# Fitting a minibinder to an HxlR-family regulator

The site on this target, an HxlR-family transcriptional regulator from Paenibacillus, is mostly helical and mixes nonpolar side chains with polar and charged ones. A binder must shield the greasy parts from water without stranding a charge or hydrogen-bonding group. All structures and outcomes here are model predictions, not experimental results.

Target sequence: MSIDHFGEGFCMEAYRRATYQMPFEATINCVCGKWKPYILCHLLAESIVSGGSVRYGELLRLIPTVTKRMLTLHLRELERDGLIKRVIVDELPLRVDYSITEHGKSVYKLLMTMIEWGKTHLTMLEEQELKR

Starting binder, 63 residues: SAEAQLRRLEEIMRQAEEAMEEMERRAEETGRPMNEFQNILYYFLAALYDKARAEYERVARAQ

Predicted complex (target, then binder):
């Protein structure tokens, strides 16, 4: 284990891990979790339709087979990553809602871009086949 | 206005339904199941349709 420090308790190993995470891997970790895409789909849909937020209990009902434990874990990760935000609506009984952020909306744009690239790629392959 | 909102919600439902039908048609033409990304897009379109329909009913009932 390297114990090299650059002054004020800075750990070079922790810095390297944070700095060298591949951008592609960071993208995949945000969008390819078991429940994360489905959470984002519902929050994006609500944003489009009403501009509103979705209650925790409704998310639990909308996503079949997700447990409270897994839903809570994924929501915390998405919030930490800046893709969603918590909204406290009522004090009694305690109610927590979630809404998608502008950064979270960009995940949908990324998905659509990948699909459009795939369509172009398939067309190119078809044209190559016809030239044979 | 409520009428403008209802028209907007109808358009959202129409576009989502058309997109889902196109994805189904292409899957049938290729004989291949949708991949993971296509499944996520399809799920989103279904969620969008359902929320738009629910909001449409809520707004229409309030009139």
């Amino acid at each position: 284990m390297s114990i090299d420090h650059f002054g004020e308790g800075f750990c070079m190993e922790a810095y390297r891990r944070a700095t060298y995470q591949m951008p592609f891997e960071a993208t995949i970790n945000c969008v390819c979790g078991k429940w994360k895409p489905y959470i984002l789909c519902h929050l994006l849909a609500e944003s489009i339709v009403s501009g509103g937020s979705v209650r925790y209990g409704e998310l639990l009902r909308l996503i079949p087979t997700v447990t409270k434990r897994m839903l809570t874990l994924h929501l915390r990760e998405l919030e930490r990553d800046g893709l969603i935000k918590r909204v406290i609506v009522d004090e009694l009984p305690l109610r927590v809602d979630y809404s998608i952020t502008e950064h979270g909306k960009s995940v949908y744009k990324l998905l659509m871009t990948m699909i459009e690239w795939g369509k172009t790629h398939l067309t190119m392959l078809e044209e190559q086949e016809l030239k044979r | 206005s409520a009428e403008a909102q209802l028209r907007r919600l109808e358009e959202i439902m129409r576009q989502a339904e058309e997109a889902m039908e196109e994805m189904e048609r292409r899957a049938e033409e290729t004989g291949r199941p949708m991949n993971e990304f296509q499944n996520i897009l399809y799920y989103f379109l279904a969620a969008l349709y359902d929320k738009a329909r629910a909001e449409y009913e809520r707004v229409a009932r309030a009139q």

Each mutant is built on the baseline, the best design so far. Substitutions are always in the binder, which faces the target mainly with its second helix.

## 1. R26->K, L48->F

R26, in the first helix, has no stable target contact; L48, in the second, rests on target A45 and I48. The pair yields a binder predicted to grip far less firmly than the baseline. No reliable bound structure emerges. Phenylalanine may crowd leucine's place, though the substitutions are not separated.

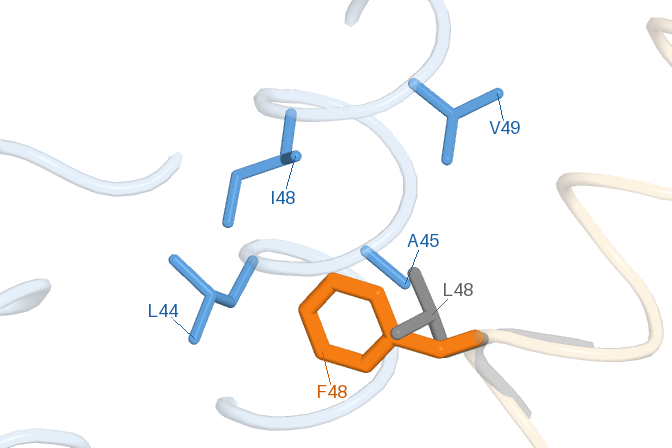
L48->F beside target L44, A45, I48 and V49, with the old side chain gray, the new one orange and target residues blue. In every panel, a dashed line is a polar contact in that particular model; some don't hold up in repeat predictions, and the text doesn't count them.

## 2. F44->Y, L48->Y, K51->R

F44 sits against target C41, L44, A45, I48 and Y108, and L48 against target A45 and I48. K51 lies along target H42, A45, E46 and V49, forming salt bridges with target E46 and E58. Carrying these substitutions, the binder is probably much weaker. The model cannot place it confidently. Arginine preserves the charge, so suspicion falls more on the tyrosines, which bring hydroxyls to a largely nonpolar patch.

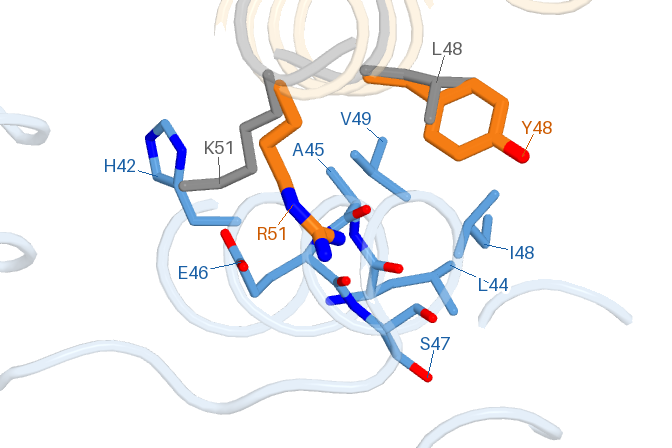
K51->R and L48->Y, overlaid on the earlier pose, near target H42, A45, E46, I48 and V49.

## 3. E21->R, E36->K, F37->L

E21 in the first helix and E36 in the second lack steady contacts; F37 leans on target L111. With all three substitutions present, the predicted hold tightens, and this mutant becomes the baseline. K36 packs against target C32 and hydrogen-bonds to target Y38, which binder I40 now also touches. L37 reaches target L111 and M114, while R21 makes no lasting contact. Lysine's reach and leucine's flexibility plausibly both help.

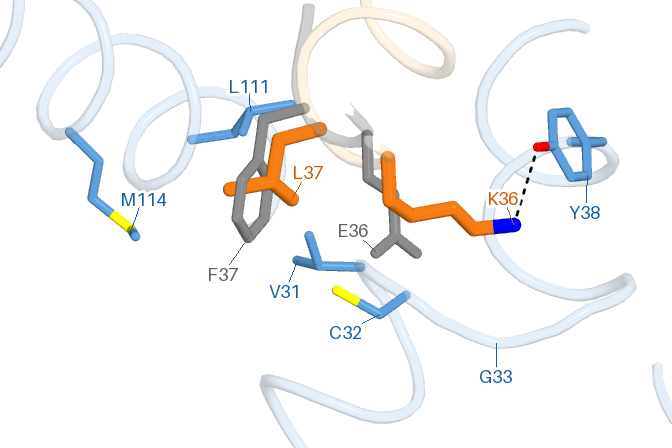
F37->L and E36->K with target C32, Y38, L111 and M114.

## 4. L9->I, A52->I

L9 in the first helix and A52 in the second both graze target V49. The pair greatly weakens predicted binding. I52 packs against that valine, but I9 loses touch. Binder R8 loses its hydrogen bonds to the backbone of target I48 and V49, and binder I40 leaves target Y38. Added bulk at 52 may push the partners out of alignment.

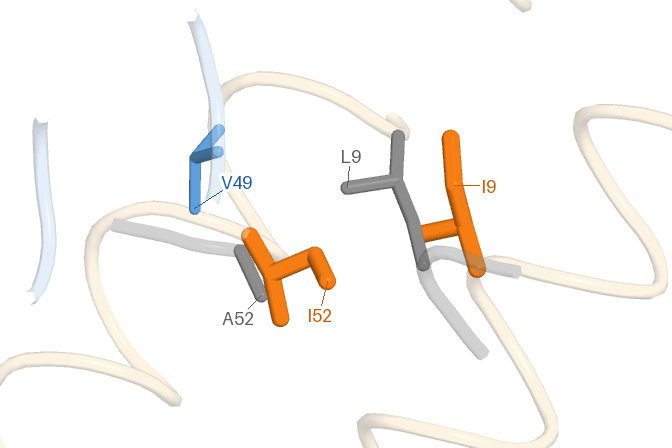
A52->I and L9->I around target V49.

## 5. K36->Q, L48->I

K36 engages target C32 and Y38; L48 covers target A45 and I48. Against the baseline, these substitutions are predicted to leave a far poorer binder. Q36 finds no steady partner, and the new isoleucine retains only target A45. Glutamine is shorter than lysine and isoleucine branches nearer the backbone than leucine, so both may fall short.

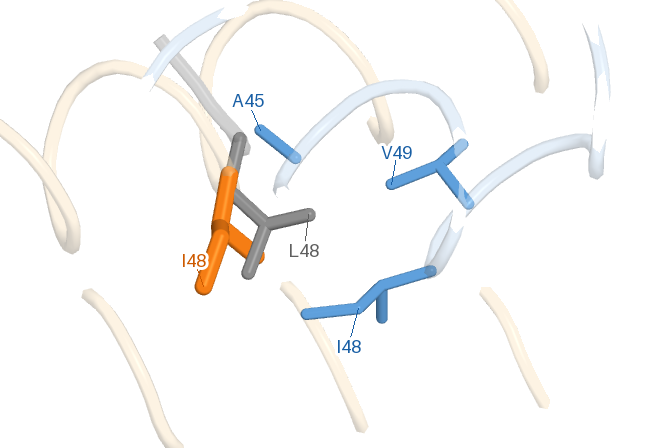
L48->I beside target A45, I48 and V49.

## 6. K36->W, Y43->L

K36 contacts target C32 and Y38. Y43 lies against target Y38, C41 and H42, hydrogen-bonding to the histidine. The pair yields a much looser predicted grip. W36 retains target C32 and L43 retains target Y38 and C41, but both hydrogen bonds vanish, as does binder I40's contact with target Y38. Nonpolar packing alone seems insufficient here.

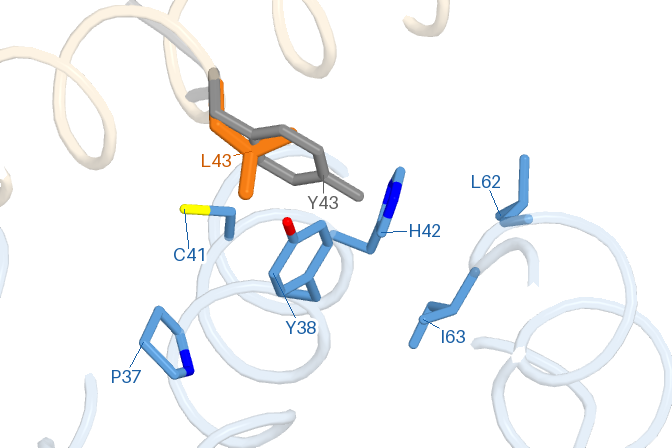
Y43->L with target Y38, C41 and H42.

## 7. K36->R, L37->V, F44->L

K36 meets target C32 and Y38, L37 meets target L111 and M114, and F44 spans target C41, L44, A45 and I48. Carrying these substitutions, the binder is probably weaker. R36 hydrogen-bonds instead to the backbone of target G33, and V37 loses its contacts. The leucine at 44 touches target C41, L44 and Y108 but misses A45 and I48. The smaller side chains likely leave gaps.

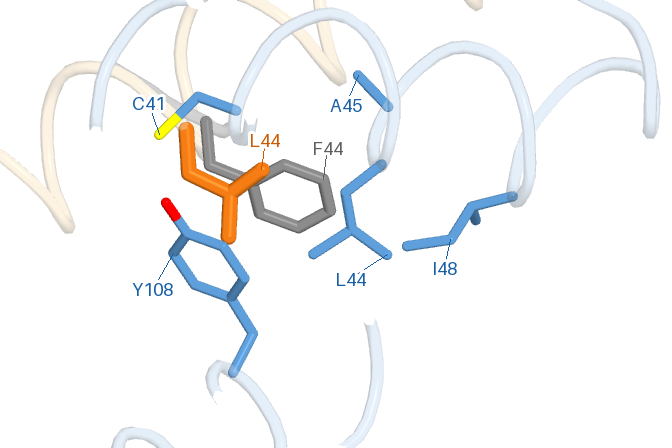
F44->L among target C41, L44, A45, I48 and Y108.

## 8. Y43->M, A52->S

Y43 engages target Y38, C41 and H42, while A52 brushes target V49. With both replaced, the modelled hold loosens sharply. M43 keeps only target Y38; S52 touches about as little as alanine did. Losing the ring and its hydrogen bond is the likelier cause, echoing mutant 6.

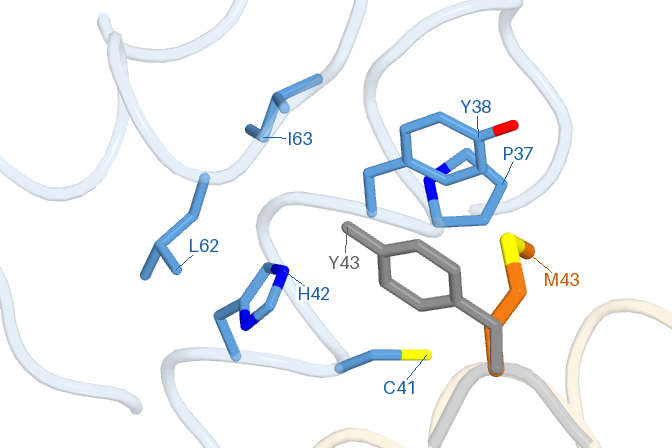
Y43->M near target Y38, C41 and H42.

## 9. L41->W, A52->F

L41 nestles against target M112 and I115, and A52 skims target V49. The pair severely weakens predicted binding. No trustworthy complex results. Either ring could be too large for its place, and neither can be blamed alone.

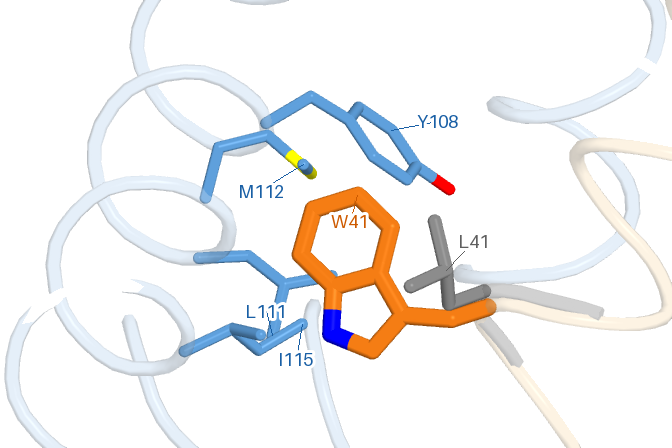
L41->W, overlaid on the earlier pose, with target Y108, L111, M112 and I115.

## 10. I40->L, L41->I

I40 rests on target P37 and Y38, L41 on target M112 and I115. Against the baseline, swapping these isomers is predicted to give a poorer binder. L40 adds target C41, but I41 loses target M112. The loss may outweigh the gain, suggesting that shape matters even when size and hydrophobicity barely change.

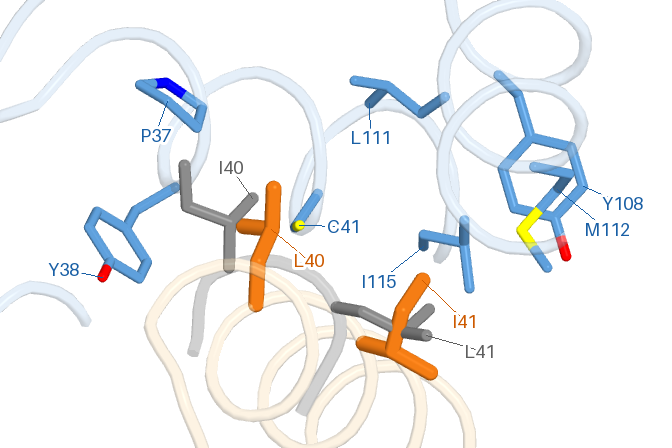
I40->L and L41->I with target P37, Y38, C41, M112 and I115.

## 11. L41->Y, E55->Q

L41 contacts target M112 and I115; E55, farther along the same helix, contacts target V49. The pair yields a binder expected to grip about as firmly as the baseline, which stays in place. Y41 and Q55 preserve those contacts. Position 41 apparently has room for a single ring, and the charge at 55 seems dispensable.

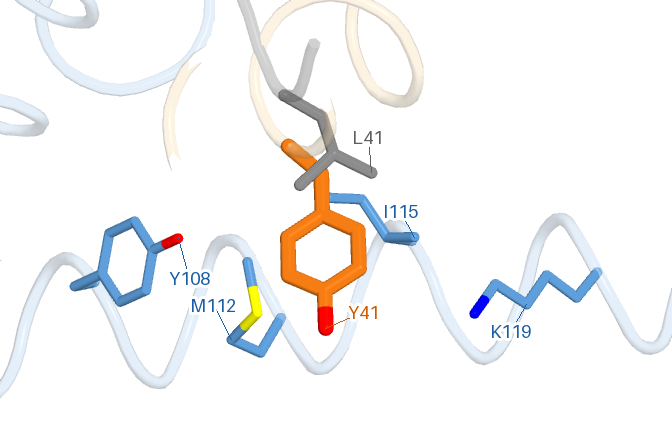
L41->Y beside target Y108, M112, I115 and K119.

## 12. L9->M, K36->Q, F44->M

L9 grazes target V49, K36 engages target C32 and Y38, and F44 covers target C41, L44, A45 and I48. Carrying these substitutions, the binder is probably far weaker. M9 settles against target V49, but Q36 again disengages and M44 retains only target C41. A peripheral gain seems unable to offset these losses.

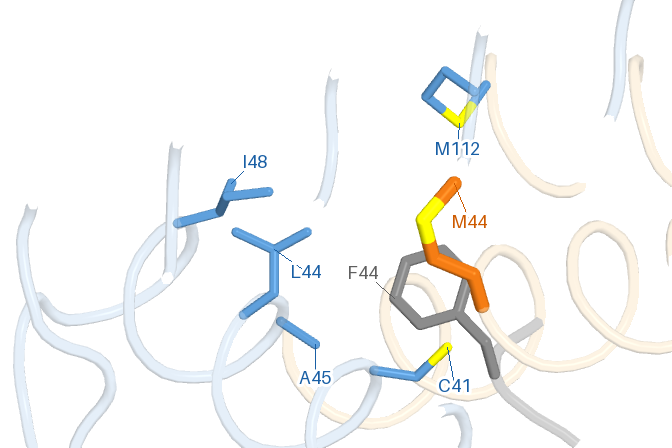
F44->M with target C41, L44, A45 and I48.

## 13. Y43->I, F44->V, A52->L

Y43 and F44 together cover target Y38, C41, H42, L44, A45 and I48, while A52 lightly touches target V49. With all three replaced, the predicted hold loosens drastically. The binder has no dependable placement. Exchanging both central rings for short, beta-branched residues probably hollows out the interface, and leucine at 52 may add crowding.

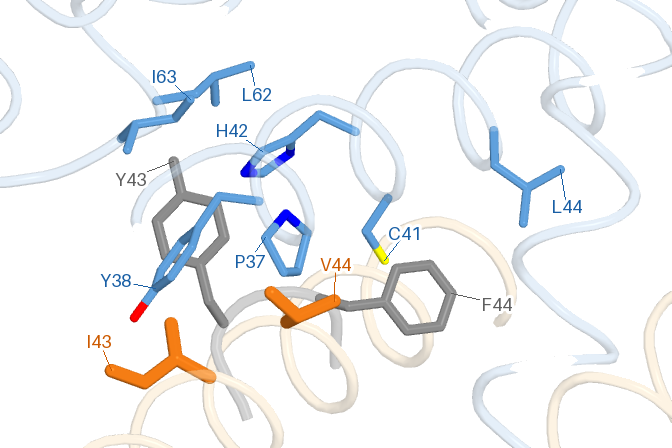
F44->V and Y43->I near target P37, Y38, C41, H42 and L44.

## 14. R26->E, A47->V

R26 has no steady partner, and A47, in the second helix, only skims target H42 and A45. The pair strengthens predicted binding and is carried forward as the baseline. E26 forms a salt bridge with target K119, and V47 packs against target H42. Binder loop residue R32 gains a salt bridge with target E126, and binder L37 and Q38 reach target I115. Charge pairing and a filled gap may both contribute.

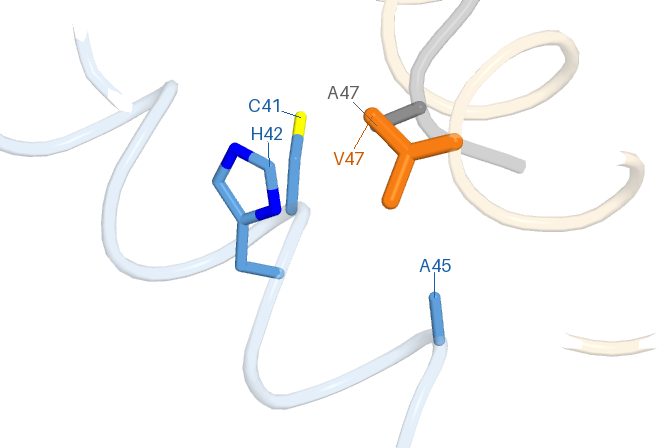
A47->V beside target C41, H42 and A45.

## 15. R32->H, F44->W

R32 lies on target L122 and pairs with target E126; F44 contacts target C41, L44, A45, I48 and Y108. Against the new baseline, these substitutions are predicted to leave a poorer binder. H32 keeps target L122 but trades the salt bridge for a hydrogen bond. W44 abandons target A45 and I48 for P37 and L40, hydrogen-bonding to the P37 backbone, and binder V47 gains target C41. The new contacts apparently cannot replace the old.

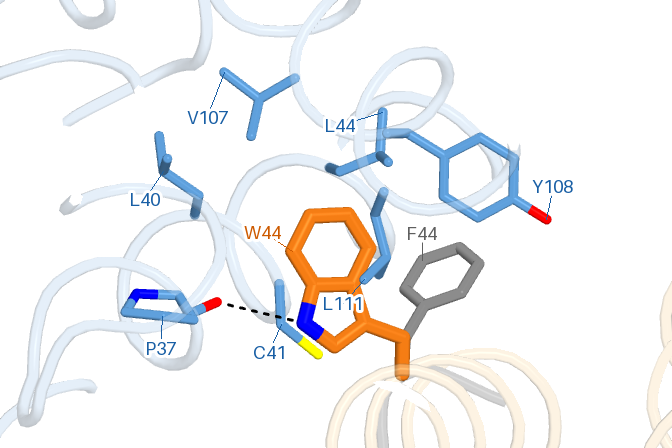
F44->W among target P37, L40, C41, L44 and Y108.

## 16. R32->K, K36->Q, A52->I

R32 engages target L122 and E126, and A52 grazes target V49. In this baseline, K36 packs against target C32 and hydrogen-bonds to its backbone. The substitutions yield a far looser predicted grip. K32 disengages despite its charge, Q36 only brushes target C32, and binder L37 leaves target L111. I52 meets target V49 while binder R8 loses its backbone hydrogen bonds, as in mutant 4, again suggesting that bulk at 52 displaces the arginine.

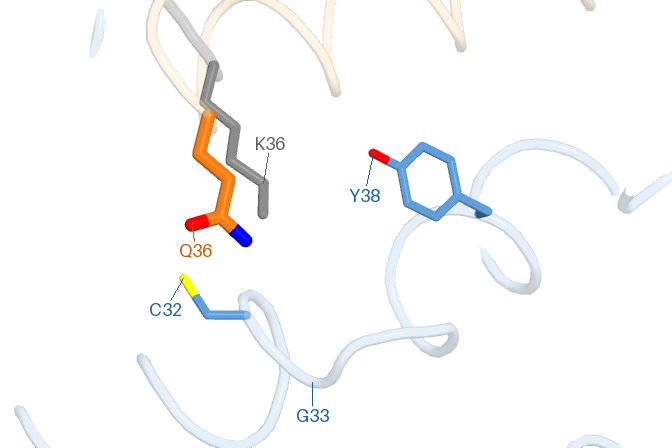
K36->Q near target C32, G33 and Y38.

## 17. E26->W, Y43->K, F44->L

E26 pairs with target K119, Y43 engages target Y38, C41 and H42, and F44 covers the patch from target C41 to I48, plus Y108. Carrying these substitutions, the binder is probably much weaker. No credible bound arrangement appears. Removing a salt bridge and both central rings likely strips away too much.

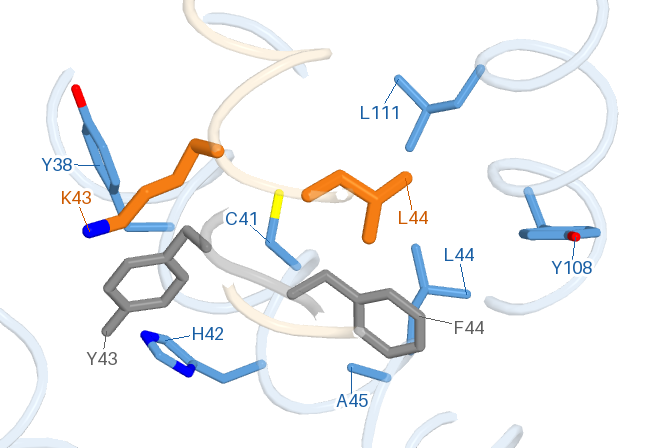
F44->L and Y43->K with target Y38, C41, H42, L44, A45 and Y108.

## What the target asks of a binder

The best design is mutant 14, carrying E21->R, R26->E, E36->K, F37->L and A47->V. It is predicted to bind far better than the start, with a confidently modelled interface.

Final sequence: SAEAQLRRLEEIMRQAEEAMREMEREAEETGRPMNKLQNILYYFLAVLYDKARAEYERVARAQ

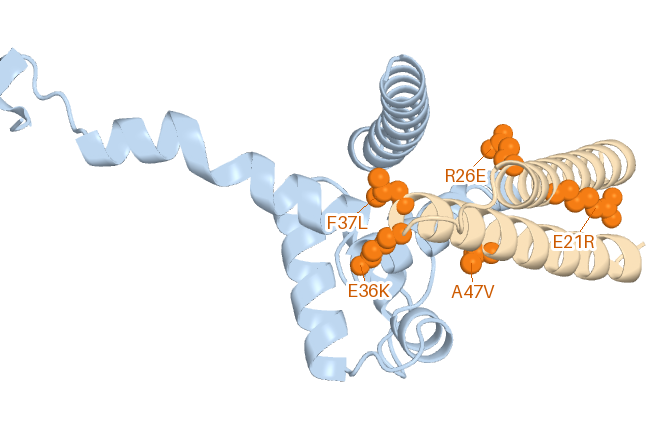
The final complex, with the target pale blue, the binder pale orange and side chains that differ from the start as orange spheres.

Substitutions always came in groups, so individual preferences remain inferences. The predictions favor an aromatic center on the binder's second helix: tyrosine at 43 to hydrogen-bond with target H42, and phenylalanine at 44 to cover target C41, L44, A45, I48 and Y108. Around it they favor closely fitted nonpolar residues: leucine at 37 against target L111, M114 and I115, isoleucine at 40 against target P37 and Y38, leucine or tyrosine at 41 against target M112 and I115, valine at 47 against target H42, and leucine at 48 against target A45 and I48.

At the rim, they favor polar partners: binder E26 for target K119, binder R32 for target E126, binder K51 for target E46 and E58, binder K36 near target C32, and binder R8 for the backbone of target I48 and V49.

They disfavor replacing either central ring, placing rings at 48, enlarging alanine 52, and putting beta-branched residues where leucine fits. Even isomer swaps and replacements of like charge can lose contacts in these models.